Scientist: The target is a bacterial HTH araC/xylS-type domain-containing protein: MNISMTHLDLLENKQDIPILALGIQKEILYRILMGEQGHRLRHIVSIGSTSYRISQSIEWLKKNFNHSFSIHALAEQVNMSASSFHQHFKTMTSTTPLQFQKQLRLQEARRLMFEERLDAATASFQVGYESPSQFNREYARLFGLPPLQDISKLHDLSNI

The starting antibody Fv, numbered sequentially along each chain, is: VH: EVQLLESGGGLVQPGGSLRLSCAVSGITISNETMNWVRQAPGKGLEWIGIIYFTGYAYYATWAKGRFTISRDNSKNTVYLQMNSLRAEDTAVYYCARDGIGYGGKDIIDLWGQGTLVTVSS VL: DIQMTQSPSSVSASVGDRVTITCQSSPSVSSGKPSWYQQKPGKAPKLLIYENSNLESGVPSRFSGSGSGTDFTLTISSLQPEDFATYYCGGYSSYDMDMTFGGGTKVEIK

Folding the sequences together gives this model.
């Protein structure tokens, strides 16, 4: 049994899944809130509403993912209790704030390695990992193979 | 309800080969990452390897070269091919789902019931 | 290769007792986030605790995990008849991507 050609096809599709890789639901929500049609749907999200506060925290995470953070501090920053913040964040994003940060870190590390040719250890450090092996495991779980193998396949697909 | 069912175990001679199957029901494995773990009689758990949703497999150092993990998404099944079997490979073999979370939880959250492989001279 | 050393290898205890099981990793274990598994005779392992201290869904609150660095504990605050089993810690190497289990701790009725 050989799945190598199916893998290459999926890798091309995965190459088009940057920050949004783990959830079409997350991509749809992100595109709605941040896209060209977002102005129409932002009428649903009033200033001060829970959805607006979660959206503010997402923007903060997008700018600050390479630093550790406290759930309590982030919740306070958007005027929510920690428990309410965690619950609504999960409802809106289908994930937790910490897991969302990991996704942002891994997507940026992939970009750094592919576009800027950083090695995996350097990329992992720049996005906030303390352990290269932890980075490798989490990267492989998200993208389906370890960093070196993934970047090598992406370069091969680009040259074909 | 997600279930994992291992099969293909049995008695095999030293030096022989055997292929174990892990049939998955309740979910489609196309996006799942799966592990194989074994347990010799009366002994602890020993990780064999992992296969990611892409078909890329990574193995414990002791298993590399003799054991191959593969998947067939059309049959919703993961396989463990074991070659050059030895008496110390006698164990119950479990397949196990890698954690549910996004971004790399370091857990095995669901285990099958196991299939016994006996390697005897 | 990482090593995870569990102690004790067995515990004889009564219903209602507090039981503490320790797991010590070599310094090269990926820090801070072991998992804990329960296995009853003839059954597959079952996840109890992930990422050091988080209870898996459906796991009774009498189970707790704690620790840091290389030293981790599983505590059963008030042992119940259904808790007689073997317990394993699991963790990942900080050197490579290998998963390793502790040798197990068998909890038996006194």
């Amino acid at each position: 049994m050989n799945i190598s050609m199916t893998h290459l096809d999926l890798l091309e599709n995965k190459q088009d899944i940057p920050i949004l890789a783990l959830g079409i639901q997350k991509e749809i929500l992100y595109r709605i809130l941040m896209g060209e049609q977002g102005h129409r749907l932002r009428h649903i999200v009033s200033i001060g509403s829970t959805s607006y506060r979660i959206s503010q925290s997402i923007e903060w995470l997008k700018k600050n993912f390479n630093h550790s953070f406290s759930i309590h501090a982030l919740a306070e920053q958007v005027n929510m209790s920690a428990s309410s913040f965690h619950q609504h964040f999960k409802t809106m994003t289908s994930t937790t704030p910490l897991q969302f940060q990991k996704q942002l870190r891994l997507q940026e590390a992939r970009r750094l390695m592919f576009e800027e040719r950083l090695d995996a250890a350097t990329a992992s450090f720049q996005v906030g990992y303390e352990s290269p092996s932890q980075f490798n495991r989490e990267y492989a779980r998200l993208f389906g193979l370890p960093p070196l193998q993934d970047i090598s396949k992406l370069h091969d697909l680009s040259n074909i | 309800e997600v279930q994992l069912l291992e099969s293909g175990g049995g008695l095999v001679q030293p030096g022989g080969s055997l292929r174990l199957s892990c049939a998955v029901s309740g979910i489609t494995i196309s996006n799942e990452t799966m592990n194989w773990v074994r347990q010799a009689p009366g002994k602890g758990l020993e990780w064999i390897g992992i296969i990611y949703f892409t078909g890329y497999a990574y193995y414990a150092t002791w298993a590399k070269g003799r054991f191959t993990i593969s998947r067939d998404n059309s049959k919703n099944t993961v396989y463990l091919q074991m070659n050059s079997l030895r008496a110390e490979d006698t164990a119950v073999y479990y397949c196990a789902r890698d954690g549910i979370g996004y971004g790399g939880k370091d857990i095995i959250d669901l285990w099958g019931q196991g299939t016994l492989v006996t390697v005897s001279s | 290769d990482i090593q995870m050393t569990q102690s004790p290898s067995s515990v004889s205890a009564s219903v209602g007792d507090r039981v503490t099981i320790t797991c010590q990793s070599s310094p090269s274990v990926s820090s801070g986030k072991p998992s804990w598994y329960q296995q009853k005779p003839g059954k597959a392992p079952k996840l109890l605790i992930y990422e050091n201290s988080n209870l898996e869904s459906g796991v009774p609150s009498r189970f707790s995990g704690s620790g840091s660095g290389t030293d981790f504990t599983l505590t059963i605050s008030s042992l119940q008849p259904e808790d007689f089993a073997t317990y394993y810690c699991g963790g990942y190497s900080s050197y490579d991507m290998d998963m390793t289990f502790g040798g197990g701790t068998k909890v038996e009725i006194k």

Colleague: All structures and binding effects here are computational predictions, not measurements.

Scientist: What happens with heavy G55A, D98I and D106Q plus light S94T?

Colleague: Computed binding goes down sharply, so the starting design remains the incumbent. There, heavy D98 forms a salt bridge with target R141, and heavy D106 with target R137 and R141. Removing both negative charges from CDR-H3 may be the cause, but the variant cannot be placed reliably on the target.

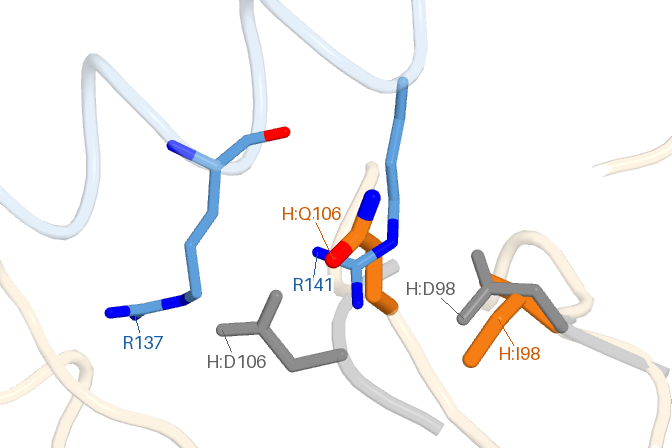
Heavy D106Q and D98I are overlaid on the earlier pose near target R137 and R141, with old side chains gray, new ones orange and target residues blue. Only one of the repeated predictions is pictured each time, with dashes for its possible hydrogen bonds; the discussion ignores those that don't recur across predictions.

Scientist: What about heavy Y52V and D106S with light Y92L?

Colleague: They are predicted to weaken binding greatly. Heavy Y52 lies against target A140, R141 and G144, whereas the smaller valine reaches only G144. Heavy S106 hydrogen-bonds to target R137 but cannot form salt bridges, and light L92 loses the hydrogen bond to target R141. The pose shifts, and new contacts elsewhere apparently fail to compensate.

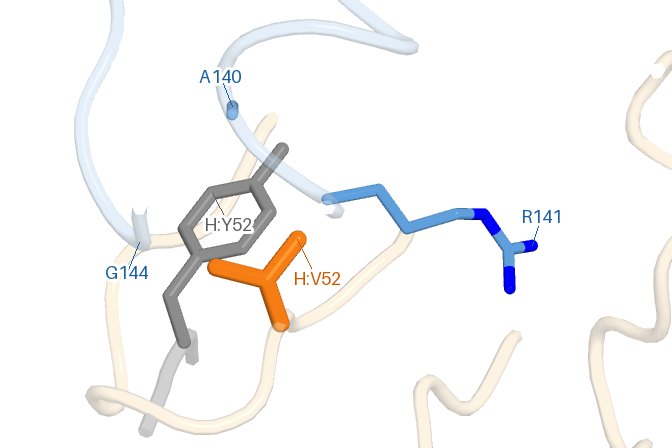
Heavy Y52V is shown with target A140, R141 and G144.

Scientist: And heavy Y56H, G103V and D106E?

Colleague: That combination is predicted to be very damaging. Heavy Y56, in CDR-H2, originally covers target L145, P146 and Q149, and histidine offers a smaller, more polar ring. Glutamate keeps the charge at heavy 106 but extends it farther. Without a dependable pose, the cause stays open.

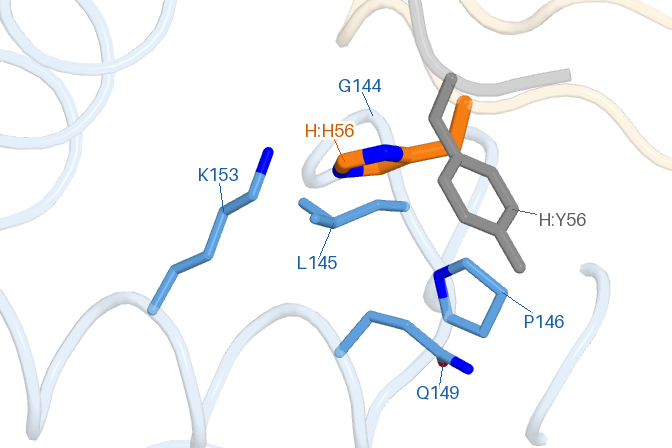
Heavy Y56H is overlaid on the earlier pose beside target L145, P146 and Q149.

Scientist: How do heavy G55E and Y102M with light Y92W fare?

Colleague: They are expected to reduce affinity. Heavy M102 loses the tyrosine's contact with target L22. Light W92 still rests on target R137 but no longer hydrogen-bonds to R141, and heavy E55 finds no steady partner. The losses seem to outweigh a new backbone hydrogen bond from heavy G104 to target K102.

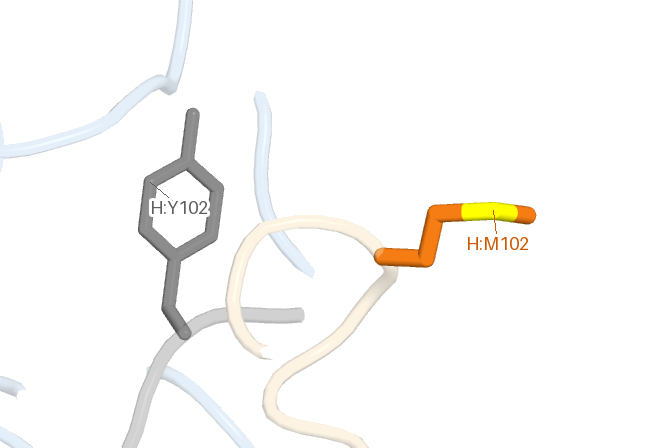
Heavy Y102M is shown with the old binder overlaid on the new pose and no target residue close enough to draw.

Scientist: What of heavy T54L and D106Y with light S94T and M97Y?

Colleague: Computed binding falls steeply. In the incumbent, heavy T54 hydrogen-bonds to the backbone of target G144, which a leucine side chain cannot do, and tyrosine at heavy 106 cannot keep the salt bridges. Light M97 fits against target N136, R137 and P146, where a rigid ring might be awkward. These are only possibilities, since the variant's placement is uncertain.

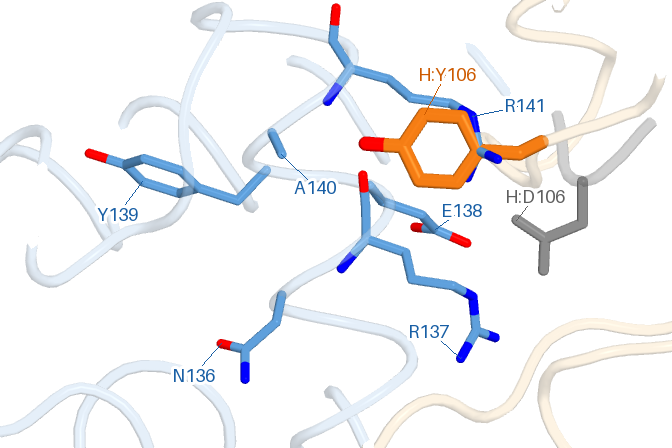
Heavy D106Y is overlaid on the earlier pose near target R137, E138 and R141.

Scientist: What do heavy G103S and D106L do?

Colleague: They are predicted to impair binding. Heavy 103 only grazes the target either way. Heavy L106 lies against target R141, but the salt bridges to R137 and R141 are gone, and their loss is the likelier cause. Those arginines sit about one helical turn apart, so a well-placed carboxylate can engage both.

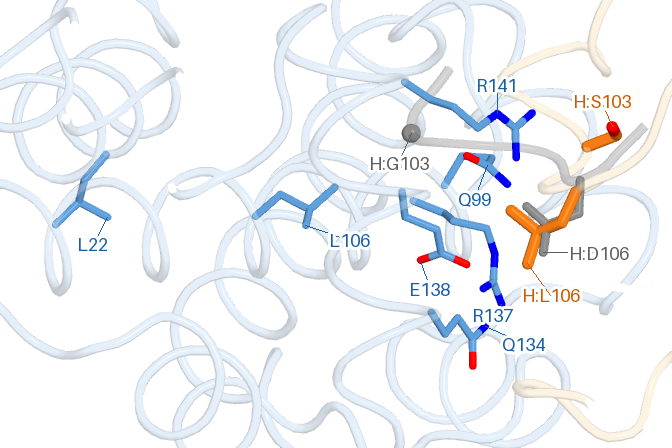
Heavy D106L and G103S are shown with target L22, Q99, R137 and R141.

Scientist: Suppose the starting design takes light S30D and S94P?

Colleague: This pair is predicted to improve binding, and the variant becomes the incumbent. In CDR-L1, light S30 offers target R137 a hydrogen bond; aspartate makes that a salt bridge and also hydrogen-bonds to target S131 and the backbone of Q134. Light P94 gives up a backbone hydrogen bond to target S133, though light D96 gains one as the pose shifts. Heavy I100 also meets target R141, and light S31 bonds to target Q134. The added acid is a plausible driver, but neither mutation is seen alone.

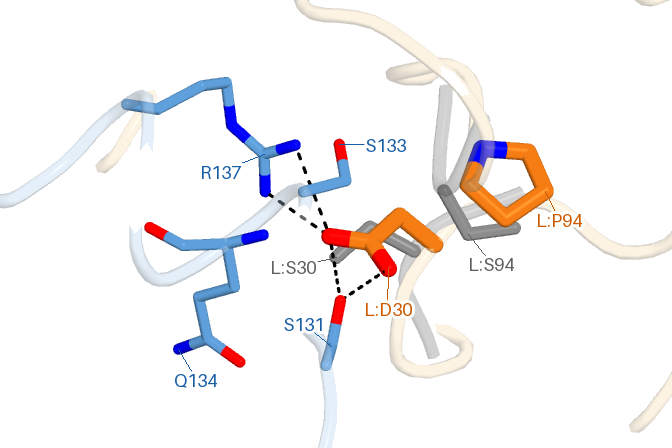
Light S30D and S94P are shown with target S131, S133, Q134 and R137.

Scientist: On that background, what about heavy Y56S, G101W and G103S with light S93H?

Colleague: They are expected to reduce affinity severely, and no trustworthy pose emerges. Serine is probably too small to replace heavy Y56 against target L145, P146 and Q149. Tryptophan adds bulk where heavy G101 just brushes target Q99, and histidine might disturb the backbone bond from light S93 to target S133.

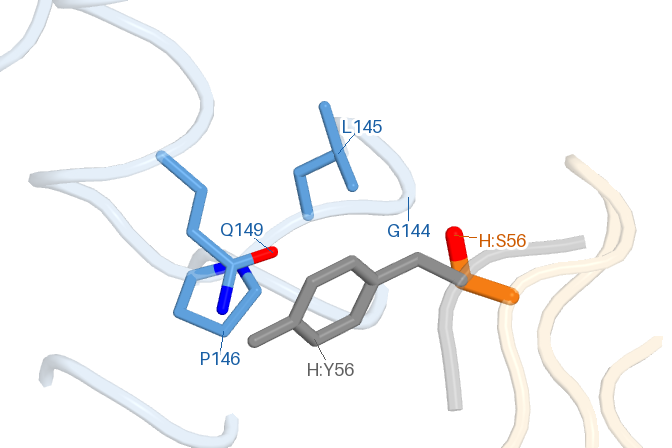
Heavy Y56S is shown with target G144, L145, P146 and Q149.

Scientist: How about heavy F53H and K105F with light P34L?

Colleague: Computed binding goes up, and all three carry forward. Heavy F53 lies over target L142, F143 and G144. Histidine keeps the G144 contact and hydrogen-bonds to the backbone of L142 and G144, suggesting that a polar ring suits this spot where helix gives way to loop. Heavy F105 reaches target Q134, whereas the lysine has no steady partner. Light 34 makes no lasting contact either way, so any effect there is probably indirect. CDR-H3 also gains backbone bonds to target R141 and K102, while light Y92 loses its bond to R141. The credit cannot be assigned to one mutation.

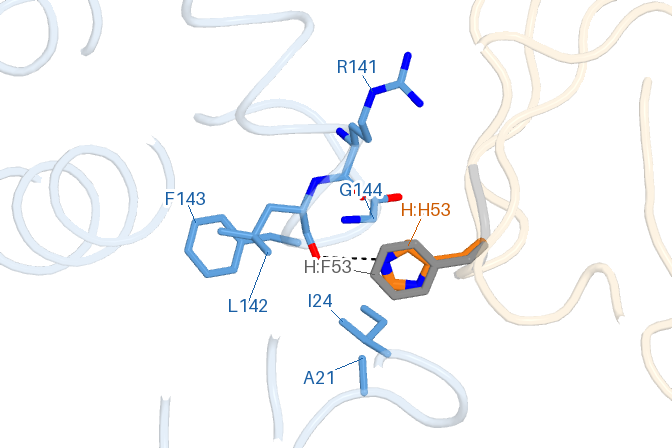
Heavy F53H is shown near target L142, F143 and G144, with the old binder overlaid on the new pose.

Scientist: What follows from heavy D98L and I100V with light K33Y and S93G?

Colleague: Together they are predicted to strengthen binding, giving a new incumbent. Light K33 has no steady contact, but tyrosine lies across target Q134, R137 and E138 and hydrogen-bonds to E138. Light G93 keeps the backbone bond to target S133 and adds one to R137. Heavy V100 touches target Q99 as well as R141, heavy G101 bonds to Q99, and heavy Y102 engages target H86 and T96.

There are costs: heavy L98 trades a salt bridge and backbone bond with target R141 for simple packing, heavy D106 loses its bridge to target R137, and heavy F105 loosens from target Q134. The broader footprint seems to compensate, so the charge at heavy 98 appears dispensable in this setting.

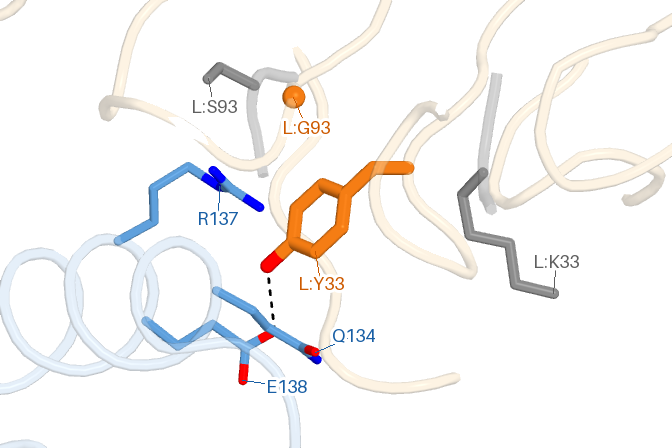
Light S93G and K33Y are shown with target Q134, R137 and E138.

Scientist: And heavy F105L with light D30Y and P94G?

Colleague: They are predicted to impair binding badly. Light Y30 merely rests on target S131, without the aspartate's salt bridge to R137 or hydrogen bonds to S131 and S133. Light Y33 also loses contact with target R137. Heavy L105 picks up target Q134, and light G94 gains a backbone bond to target S133 as light G93 loses one. This fits the idea that an acid at light 30 matters.

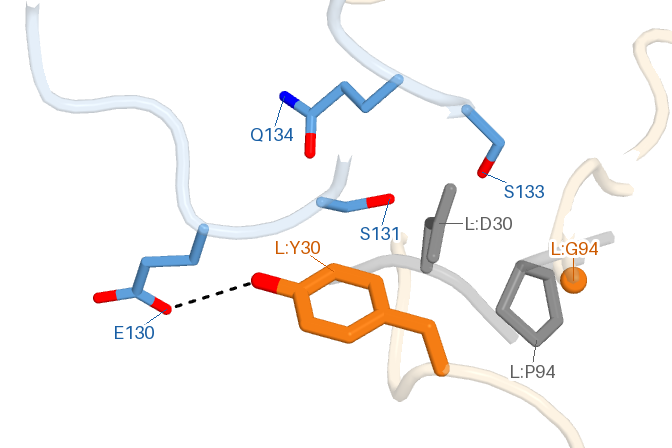
Light D30Y and P94G are shown near target S131, S133 and Q134, with the old binder overlaid on the new pose.

Scientist: What is the effect of heavy Y52M, L98H, F105W and D106Y?

Colleague: Computed binding drops a long way. All four positions border target R141 in the incumbent. The variant removes the ring at heavy 52 and the salt-bridging acid at heavy 106 while crowding CDR-H3 with larger side chains. Any of that could contribute, but the pose is too uncertain to tell.

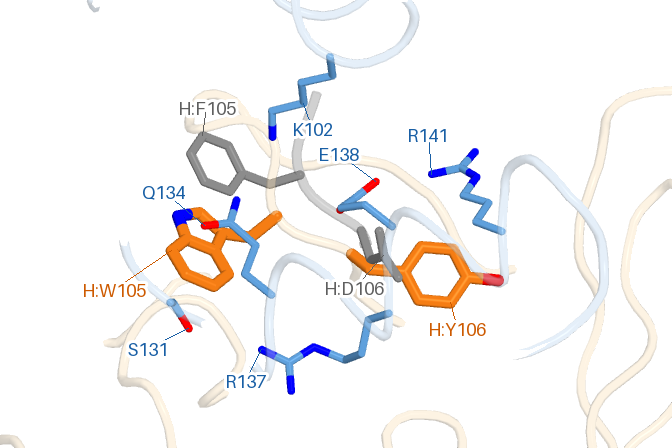
Heavy D106Y and F105W are shown with target K102, Q134, R137, E138 and R141.

Scientist: What about heavy T54V and D106N with light Y92F and D96N?

Colleague: These are predicted to be highly damaging, although each roughly preserves shape. Valine lacks the hydroxyl that heavy T54 offers the backbone of target G144, and asparagine lacks the charge that pairs heavy D106 with target R141. Light Y92 and D96, both contacting target R137 in the incumbent, lose a hydroxyl and a charge respectively. Shape alone seems insufficient, though no reliable pose shows which loss counts.

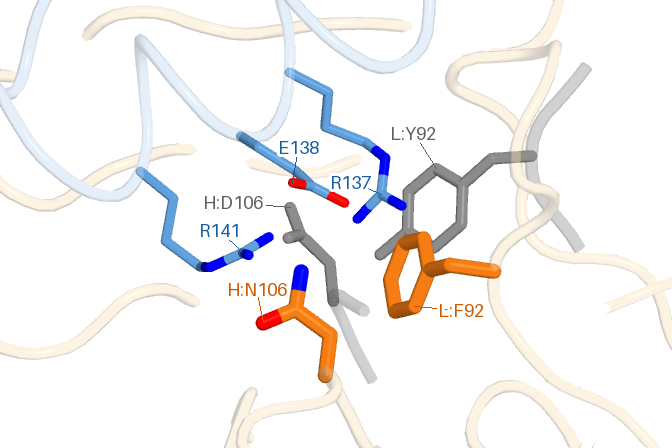
Heavy D106N and light Y92F are shown with target R137, E138 and R141.

Scientist: How does heavy G103D with light Y33D compare?

Colleague: It is predicted to be tolerated, with binding about level, so the incumbent stays. Light D33 exchanges the tyrosine's broad packing and bond to target E138 for a salt bridge with R137. Heavy D103 keeps the backbone bond to target K102 and touches target L98, which heavy Y102 releases. Gains and losses appear to cancel.

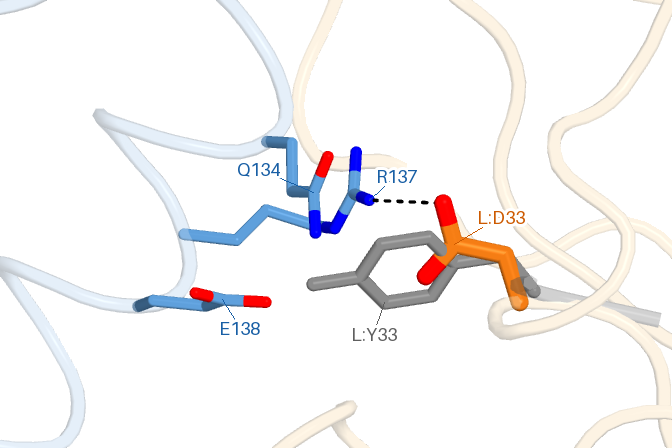
Light Y33D is shown with target Q134, R137 and E138.

Scientist: And heavy Y56L with G104V?

Colleague: They are predicted to weaken binding substantially. Heavy L56 still covers target L145 and P146. Heavy V104 touches target L98 and keeps the backbone bond to K102, but loses the one to R141. Bonds from heavy H53 to target L142 and heavy G101 to target Q99 disappear while others form. Valine may restrict a loop shape that glycine allows, but the contacts do not clearly explain so large a drop.

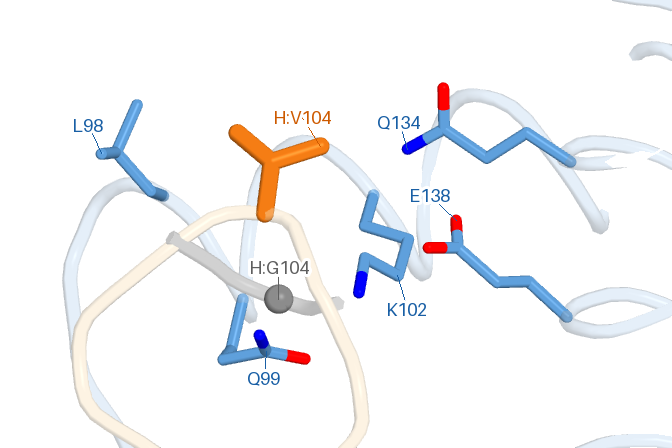
Heavy G104V is shown with target L98, Q99 and K102.

Scientist: What do heavy Y102E and light Y33F bring?

Colleague: Computed binding is essentially unchanged, and neither is kept. Heavy E102 retains the hydrogen bonds to target H86 and T96, replacing packing against H86 and L98 with a salt bridge to K90. Light F33 still lies on target Q134 and R137 but, without a hydroxyl, loses the bond to E138. Either both mutations are mild or they offset each other.

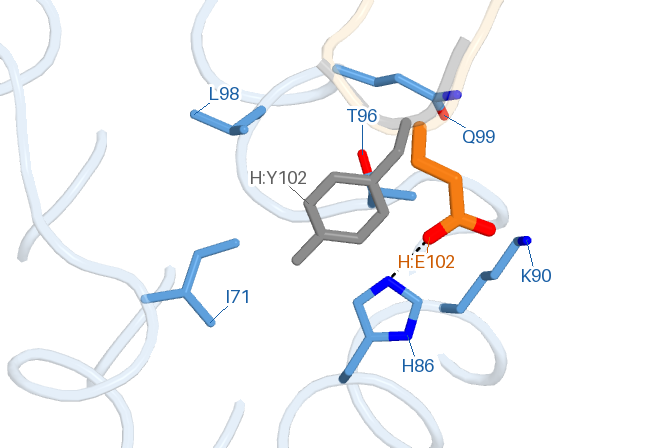
Heavy Y102E is shown with target H86, K90, T96 and L98.

Scientist: What about heavy Y56H, Y102M and G103Q with light P94I?

Colleague: They are expected to reduce affinity markedly. Heavy M102 only skims target H86, T96 and L98, where tyrosine packs and hydrogen-bonds. Heavy Q103 touches target L98, but both it and heavy G104 lose their backbone bonds to target K102. Heavy H56 retains target L145 and P146, and light I94 gains a backbone bond to target S133, so the loosened CDR-H3 is the likelier explanation.

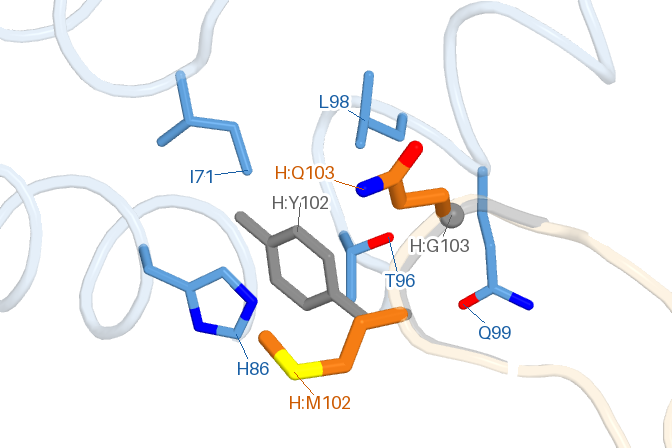
Heavy Y102M and G103Q are shown with target H86, T96, L98 and Q99.

Scientist: Which design comes out best overall?

Colleague: The incumbent carrying heavy F53H, D98L, I100V and K105F with light S30D, K33Y, P34L, S93G and S94P. It is predicted to bind far better than the start, with a confidently modelled interface. Its sequence is: VH: EVQLLESGGGLVQPGGSLRLSCAVSGITISNETMNWVRQAPGKGLEWIGIIYHTGYAYYATWAKGRFTISRDNSKNTVYLQMNSLRAEDTAVYYCARLGVGYGGFDIIDLWGQGTLVTVSS VL: DIQMTQSPSSVSASVGDRVTITCQSSPSVDSGYLSWYQQKPGKAPKLLIYENSNLESGVPSRFSGSGSGTDFTLTISSLQPEDFATYYCGGYGPYDMDMTFGGGTKVEIK

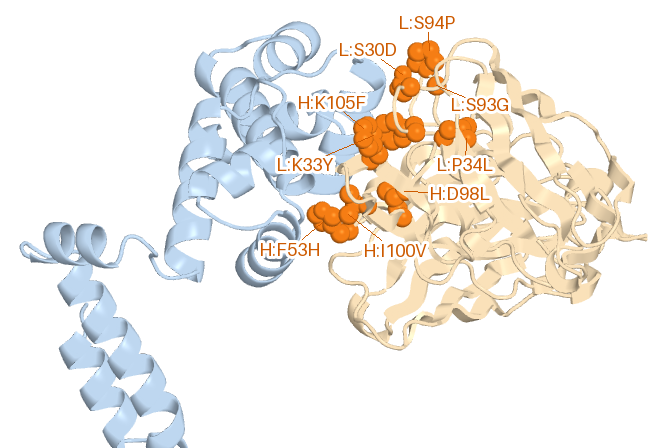
The final complex is shown with the target pale blue, the binder pale orange and side chains that differ from the start as orange spheres.

Scientist: What does this target want from a binder?

Colleague: The predictions favor aspartates at light 30 and heavy 106, facing target R137 and R141, with packing around those arginines from heavy Y52, L98 and V100 and light Y33, Y92 and M97. Along target L142 to P146, they favor side chains that hydrogen-bond to backbone, as heavy H53 and T54 do, beside the ring of heavy Y56. They also favor a glycine-rich CDR-H3 whose backbone reaches target Q99 and K102, with tyrosine or glutamate at heavy 102 bonding to target H86. Light 33 appears to allow either a ring or an acid.

They argue against replacing heavy D106, even with glutamate or asparagine, removing the acid at light 30, giving up the tyrosines at heavy 52 and 56, or adding bulk at heavy 101 and 104. Because every variant combines mutations, each of these preferences remains an inference.